Q: Which surface of the target does this antibody Fv cover? The target is a Myb-like domain-containing protein from flowering plants (Mesangiospermae), possibly just one domain of it.

Target sequence: MCTFQQSPKKTSEGSNGRTSMREFSEDEETLIAMMFKLVGKRWHLIAGRIPGRTAEEIEMYWTSKYSS

Starting design: VH: EVQLVQSGAEVKKPGSSVKVSCKASGYTFSQALVSWVRQAPGQGLEWMGEIGVEYGITYYAQKFQGRVTITADESTSTAYMELSSLRSEDTAVYYCARGHGRDSYGAYYWGQGTLVTVSS VL: NFMLTQPHSVSESPGKTVTISCTRSSGSISSNLVQWYQQRPGSAPTTVIYRNTERPSGVPDRFSGSIDSSSNSASLTISGLKTEDEADYYCQSFDVSSGEWVFGGGTKLTVL

Co-folded model of the target and the binder:
């Protein structure tokens, strides 16, 4: 069965040495959602309002949250 | 280079509405975020709300929810802020500011301001 | 909701350095971007710092922004003060709980 609605924490078993991306806080997730409504998939614009996040991190977060 | 030019000063009666315009020039308006900020005489800056021009999505400060309407017209590169049910405490200079776009985050470019005086 | 608290006024002599604080009452200052604006009397504000530490084109490098997580505050530092720096300065940050941008109360900088 495909998990449609999953936590921003993609995998609990993810290699401790594989990914450098830190988990997203509730505040960050809320701001991403608000910015997405304002600017859509313009990840660089969304990242520009979120301290310490790159456009790639925002896109990866979004894709992970909504992947099937 | 972005310029924001606002409409002229207005004098209004309590209970009426005002609509301030903000015409952008220089760059693609459709990708802009436009914010509205006001400043009462001798007071600080107060954020009123913002609009993402392309999708027309708005966020408003709770204080103004129900009285403020922010819109944009891509064909004229103009944003608007309308404030209804005016009271004397709405006397202020109203600024537009351009937030996000290709060049900036937050309020980066500012209009010259529009004085709205509410008096009987 | 949170507040951003700034000193009401600061003063310093030309050529010296001043730091203007902006303390967030609740929630982390580090979780949201801080912008700084300069407003000279009778004029519209201009942006002097965005995204915590970055300067718009044309803003001199003697203006700098910083974040101090331990005191939950942001700071605007102006070195080599000039008389033209005499203005009101405002910080701004985002309140995720209300969905609003919040300004600090403003600081009047006097250059003696």
């Amino acid at each position: 069965m495909c998990t449609f609605q999953q936590s921003p924490k993609k995998t609990s078993e993810g290699s401790n040495g594989r990914t450098s991306m830190r988990e997203f806080s509730e505040d960050e997730e809320t701001l991403i959602a608000m910015m997405f409504k304002l600017v859509g998939k313009r990840w660089h614009l969304i990242a520009g309002r979120i301290p310490g996040r790159t456009a790639e991190e925002i896109e990866m977060y979004w894709t992970s949250k909504y992947s099937s | 280079e972005v310029q924001l030019v606002q409409s002229g000063a207005e004098v209004k009666k309590p209970g009426s509405s005002v609509k301030v315009s903000c015409k952008a020039s220089g760059y693609t308006f459709s990708q802009a975020l436009v914010s509205w900020v006001r400043q009462a005489p001798g007071q600080g800056l107060e954020w009123m709300g913002e609009i993402g021009v392309e999708y027309g999505i708005t966020y408003y400060a709770q204080k103004f929810q129900g009285r403020v309407t922010i819109t944009a017209d891509e064909s004229t590169s103009t944003a608007y802020m309308e404030l209804s049910s005016l009271r004397s405490e709405d006397t202020a200079v109203y600024y537009c500011a351009r937030g996000h776009g290709r060049d900036s985050y937050g309020a980066y470019y500012w209009g010259q301001g529009t004085l709205v005086t509410v008096s009987s | 909701n949170f507040m951003l608290t700034q000193p009401h006024s600061v003063s310093e002599s030309p050529g010296k350095t001043v730091t203007i604080s902006c303390t967030r009452s609740s929630g982390s200052i580090s979780s949201n971007l801080v912008q700084w604006y300069q407003q000279r009397p009778g004029s519209a504000p201009t942006t002097v710092i965005y995204r915590n530490t970055e300067r718009p084109s044309g803003v001199p490098d003697r203006f700098s922004g910083s974040i101090d997580s331990s005191s939950n505050s942001a700071s605007l530092t102006i070195s080599g003060l000039k008389t033209e720096d005499e203005a009101d300065y405002y910080c701004q940050s985002f309140d995720v709980s209300s969905g609003e941008w919040v300004f600090g109360g403003g600081t009047k900088l006097t250059v003696l």

A: It covers a mostly helical patch, where the nonpolar side chains of L31, M34, L38, V39 and L45 lie among charged ones such as R42 and R49. Target residues have no prefix, H: and L: mark the binder's heavy and light chains, and numbering runs sequentially along each chain. At the start, H:L33, H:I57 and H:Y59 gather around L38, while L:F94 rests on L31 and M34. H:E50 forms a salt bridge with R49, and H:E54 forms another with R42. All structures and outcomes here are computed predictions, with no laboratory measurement behind them.

Q: What does L:G99N, in CDR-L3, do?

A: Predicted binding stays about the same. The glycine only grazes M34, whereas asparagine settles against it. There seems to be room for a side chain, but the extra contact brings no clear gain, so the starting sequence remains the working design.

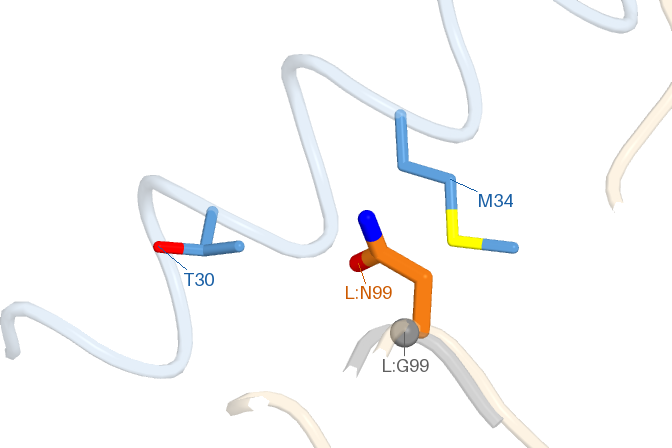
L:G99N near T30 and M34, with the old residue in gray, the new one in orange and target residues in blue. The close-ups each come from a single predicted structure, whose polar contacts are dashed; the text goes by what most predictions agree on, which may be fewer bonds.

Q: And H:Y59F, in CDR-H2?

A: It is predicted to be tolerated, without a gain, and is not kept. The tyrosine lies against M34 and L38 and hydrogen-bonds to the M34 backbone. Phenylalanine lacks the hydroxyl, and the mutant is modelled in a different pose, with this ring against G48 and R49. Because the binder moves, the result does not show that the hydrogen bond is dispensable in the original pose.

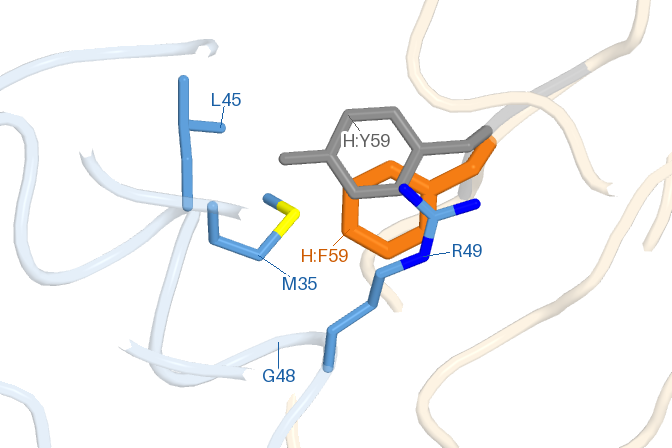
H:Y59F with M35, L45, G48 and R49, the previous binder superimposed on the new pose.

Q: What about H:G52V in the same loop?

A: Predicted binding is much weaker. The glycine just brushes L38, and with valine there the binder has no reliable placement on the target. A branched side chain may crowd this spot, or the loop may need a backbone shape that glycine adopts more easily.

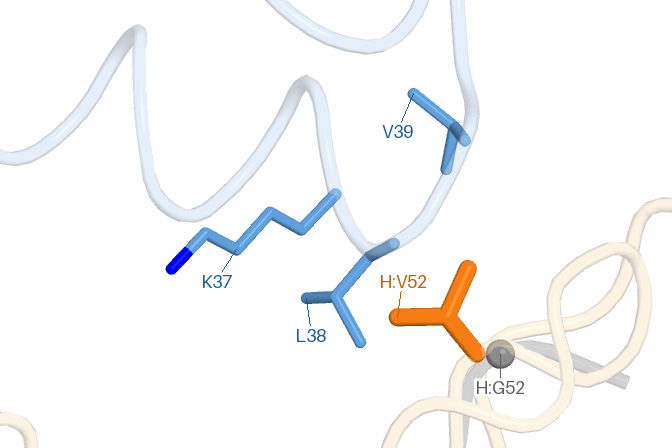
H:G52V overlaid on the earlier pose, beside K37, L38 and V39.

Q: How does H:G52R compare with the working design?

A: It is predicted to impair binding, though less severely than valine. Again the light contact with L38 gives way to an uncertain pose. Arginine is the larger residue, so size alone cannot explain the order; perhaps its flexible chain is easier to accommodate than a branch next to the backbone. The glycine stays.

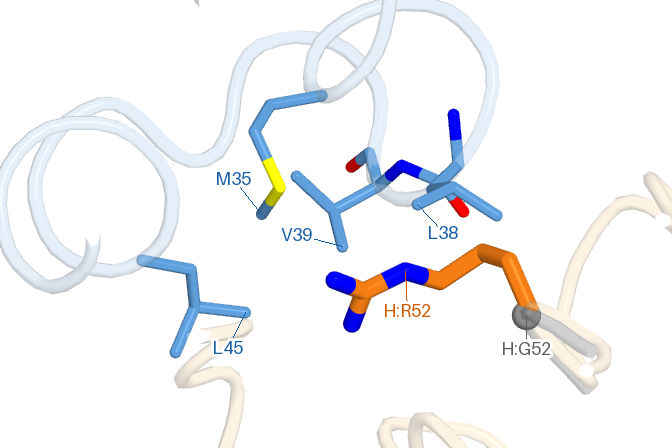
H:G52R overlaid on the earlier pose, with M35, L38, V39 and L45.

Q: What happens with H:Y55D, also in CDR-H2?

A: This edit is predicted to be damaging and is dropped. The tyrosine leans on V39, while the mutant cannot be positioned with confidence. A plausible reason is that aspartate removes nonpolar contact and puts a charge beside a greasy side chain, where shedding water is costly.

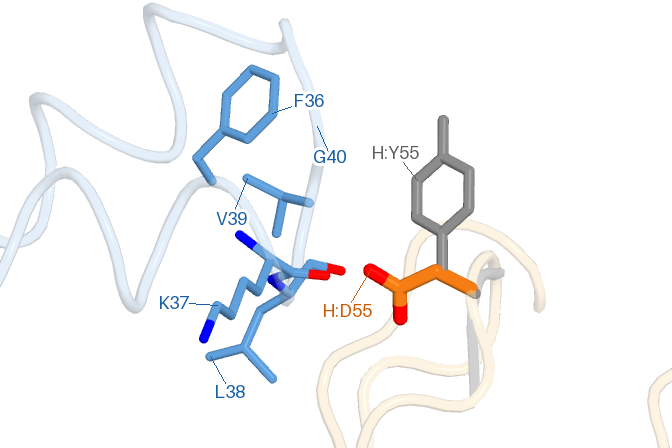
H:Y55D placed on the earlier pose, along the target stretch from F36 to G40.

Q: And H:Y55T at that position?

A: Predicted binding is stronger, and this mutant becomes the working design. Threonine keeps the contact with V39, adds one with L38 and hydrogen-bonds to the L38 backbone. Its methyl group and short-reach hydroxyl probably suit this helix end better than a long ring or a carboxylate. Elsewhere, L:R51 gains hydrogen bonds to the backbone of I50 and R53, so the effect may not be wholly local.

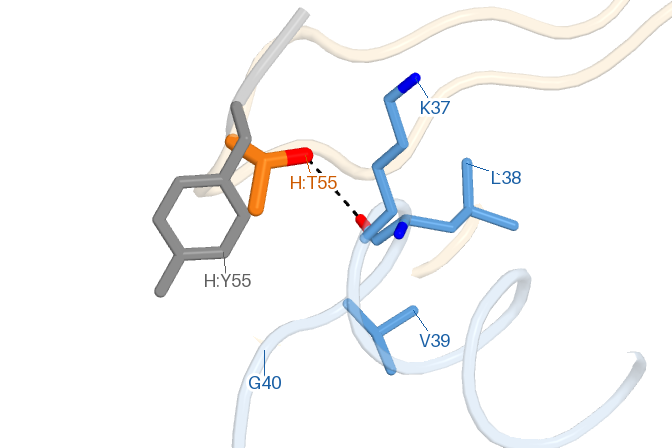
H:Y55T beside K37, L38, V39 and G40.

Q: How does H:Y105L, in CDR-H3, fare?

A: Predicted binding is essentially unchanged. In the working design the tyrosine sits against G48, and leucine does the same. This contact apparently needs neither the aromatic ring nor its hydroxyl. With nothing gained, tyrosine remains.

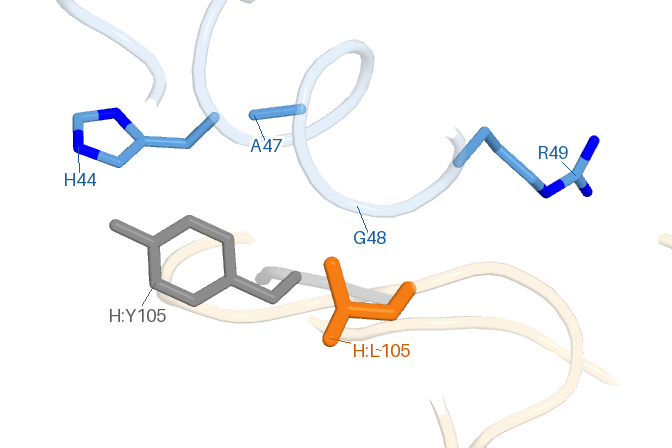
H:Y105L with H44, A47, G48 and R49.

Q: What is the effect of L:R51K, in CDR-L2?

A: The swap is predicted to be neutral and is not carried forward. Arginine touches G48 and hydrogen-bonds to the backbone of A47, I50 and R53, whereas lysine only skims A47 and G48. Those bonds look valuable but seem to add little, perhaps because water satisfies exposed backbone about as well.

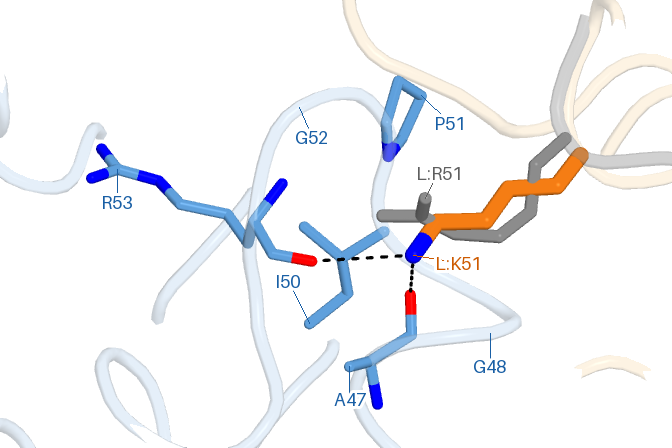
L:R51K near A47, G48 and the stretch from I50 to R53.

Q: Back in CDR-H2, what does H:E50Y do?

A: It is predicted to be highly damaging. The glutamate lies against L38 and forms the salt bridge with R49, and no dependable pose emerges once it is replaced. Tyrosine removes the negative charge and adds bulk, and either could be responsible. The working design keeps H:E50.

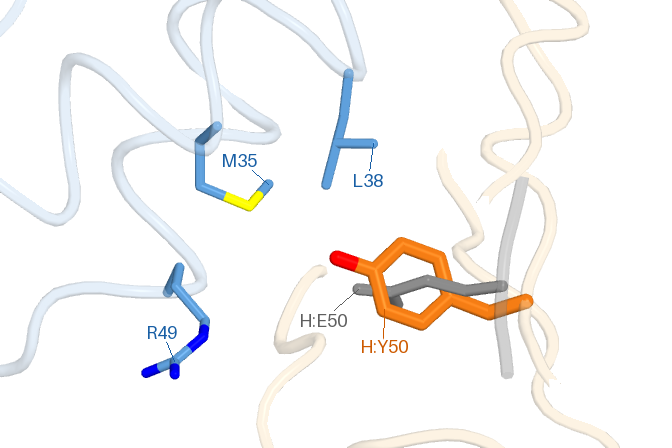
H:E50Y with M35, L38 and R49.

Q: And H:L33K, in CDR-H1?

A: Predicted binding falls sharply, so leucine stays. In the working design it contacts L38, V39 and R49, but the lysine mutant has no trustworthy placement. Lysine would bring a positive charge among nonpolar side chains and close to an arginine, which is probably unfavorable on both counts.

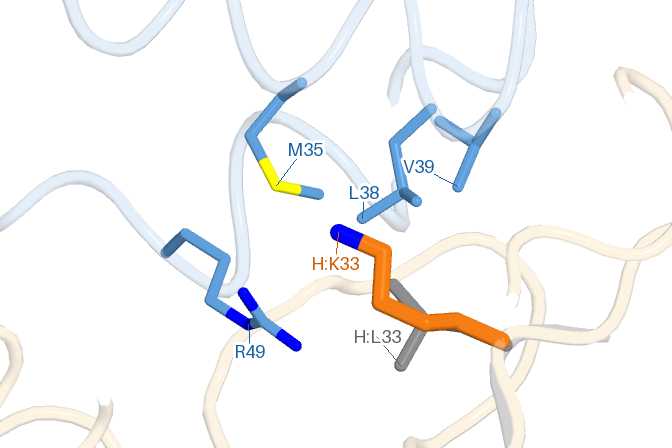
H:L33K set onto the earlier pose, among M35, L38, V39 and R49.

Q: What comes of L:V96L, in CDR-L3?

A: Predicted binding is weaker, and the edit is set aside. Valine rests on T30 and L31, while leucine meets D27 and L31, so the longer side chain may nudge the light chain out of position. L:R51 also loses its bonds to the I50 and R53 backbone, although L:R51K suggests that this loss alone costs little.

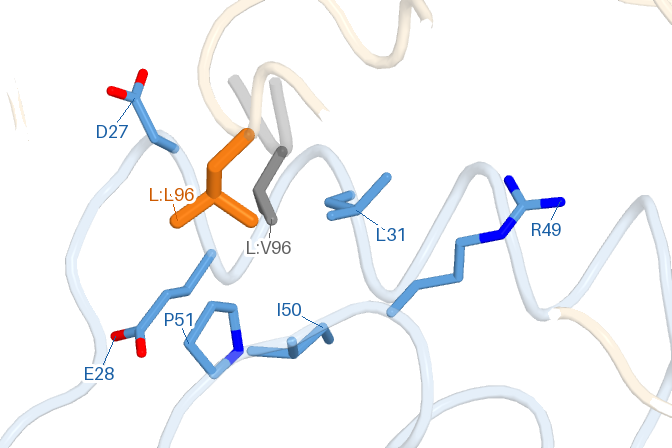
L:V96L with D27, E28, L31 and R49 to P51, the previous binder superimposed on the new pose.

Q: What about H:G101E, in CDR-H3?

A: It is predicted to improve binding and joins H:Y55T in the working design. The glycine has no consistent target contact and glutamate only brushes L45, so direct contact explains little. Nearby, H:S104 gains a hydrogen bond to the L45 backbone, while L:R51 loses those to I50 and R53. The glutamate may favor a loop shape that presents H:S104 better, but that is an inference.

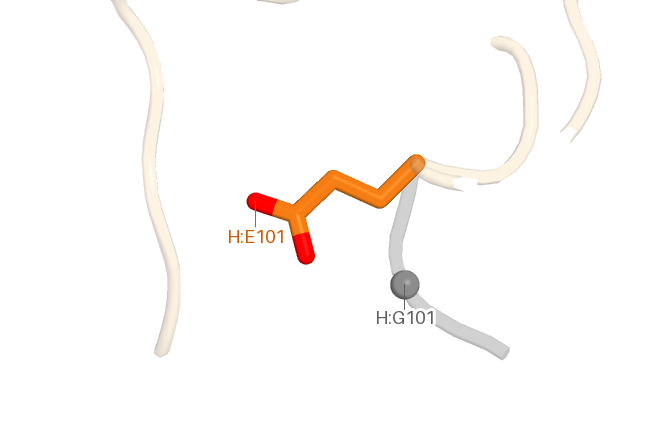
H:G101E with the previous binder superimposed on the new pose and no target residue near enough to draw.

Q: How does L:L33Y, in CDR-L1, turn out?

A: The edit is predicted to be advantageous and is carried forward. Leucine contacts R49 and P51, and tyrosine extends that coverage to the whole run from G48 to P51. A broad, flat ring plausibly suits this turn out of the helix, where glycine leaves the backbone accessible. The gain comes even though L:R51 loses both its contact and its backbone hydrogen bond with G48.

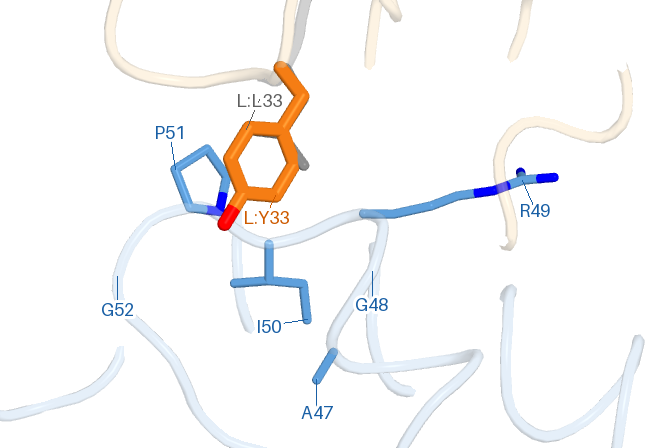
L:L33Y along the target stretch from A47 to G52.

Q: What does L:W101D do in CDR-L3?

A: It is predicted to impair binding. Tryptophan lies against R49, whereas aspartate makes no lasting contact with the target. An acid might seem a natural partner for arginine, but this one is probably too short to reach, and it gives up the wide aromatic surface. Tryptophan is retained.

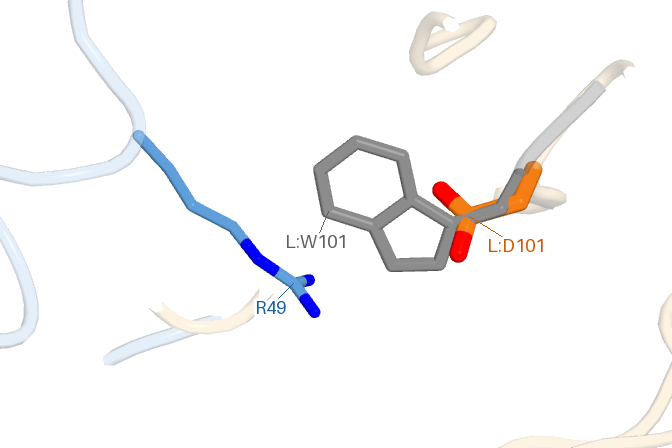
L:W101D with R49.

Q: And H:Q31Y, in CDR-H1?

A: Predicted binding hardly moves, so glutamine stays. It hydrogen-bonds to R42 in the working design, while tyrosine finds no stable contact. That bond therefore seems to contribute little.

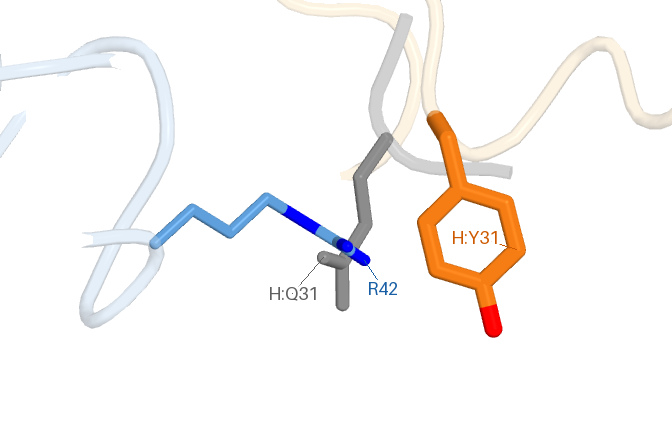
H:Q31Y with R42.

Q: Which design comes out best overall?

A: The one carrying H:Y55T+H:G101E+L:L33Y. Its predicted binding is much stronger than that of the starting design, and its interface is modelled with confidence.

Final design: VH: EVQLVQSGAEVKKPGSSVKVSCKASGYTFSQALVSWVRQAPGQGLEWMGEIGVETGITYYAQKFQGRVTITADESTSTAYMELSSLRSEDTAVYYCARGHERDSYGAYYWGQGTLVTVSS VL: NFMLTQPHSVSESPGKTVTISCTRSSGSISSNYVQWYQQRPGSAPTTVIYRNTERPSGVPDRFSGSIDSSSNSASLTISGLKTEDEADYYCQSFDVSSGEWVFGGGTKLTVL

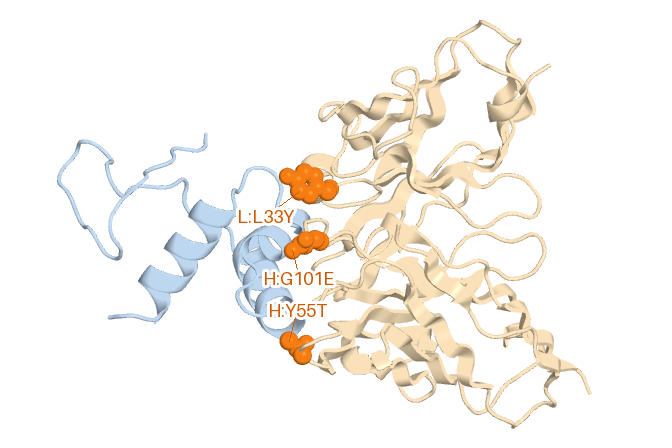
The whole final complex, with the target in pale blue, the binder in pale orange and the side chains of H:Y55T+H:G101E+L:L33Y as orange spheres.

Q: So what does this target want from a binder?

A: The predictions favor uncharged, closely fitting cover over L38 and V39, supplied by H:L33 and H:T55, with the threonine also bonding to the backbone. H:I57 and H:Y59 complete the cluster around L38, and L:F94 and the compact L:V96 cover L31. At R49 they favor an acid at H:E50 together with the aromatic surfaces of L:W101 and L:Y33, the latter spanning G48 to P51. In CDR-H3 they prefer H:E101 to glycine, though it is H:S104 that bonds to the backbone of L45 and G48.

They disfavor valine or arginine in place of H:G52, lysine at H:L33, aspartate at H:T55 or L:W101, tyrosine at H:E50 and leucine at L:V96. H:Q31, H:Y105, L:R51 and L:G99 each accept the one substitution tried, so a contact seen in a model is not always one that predicted binding depends on.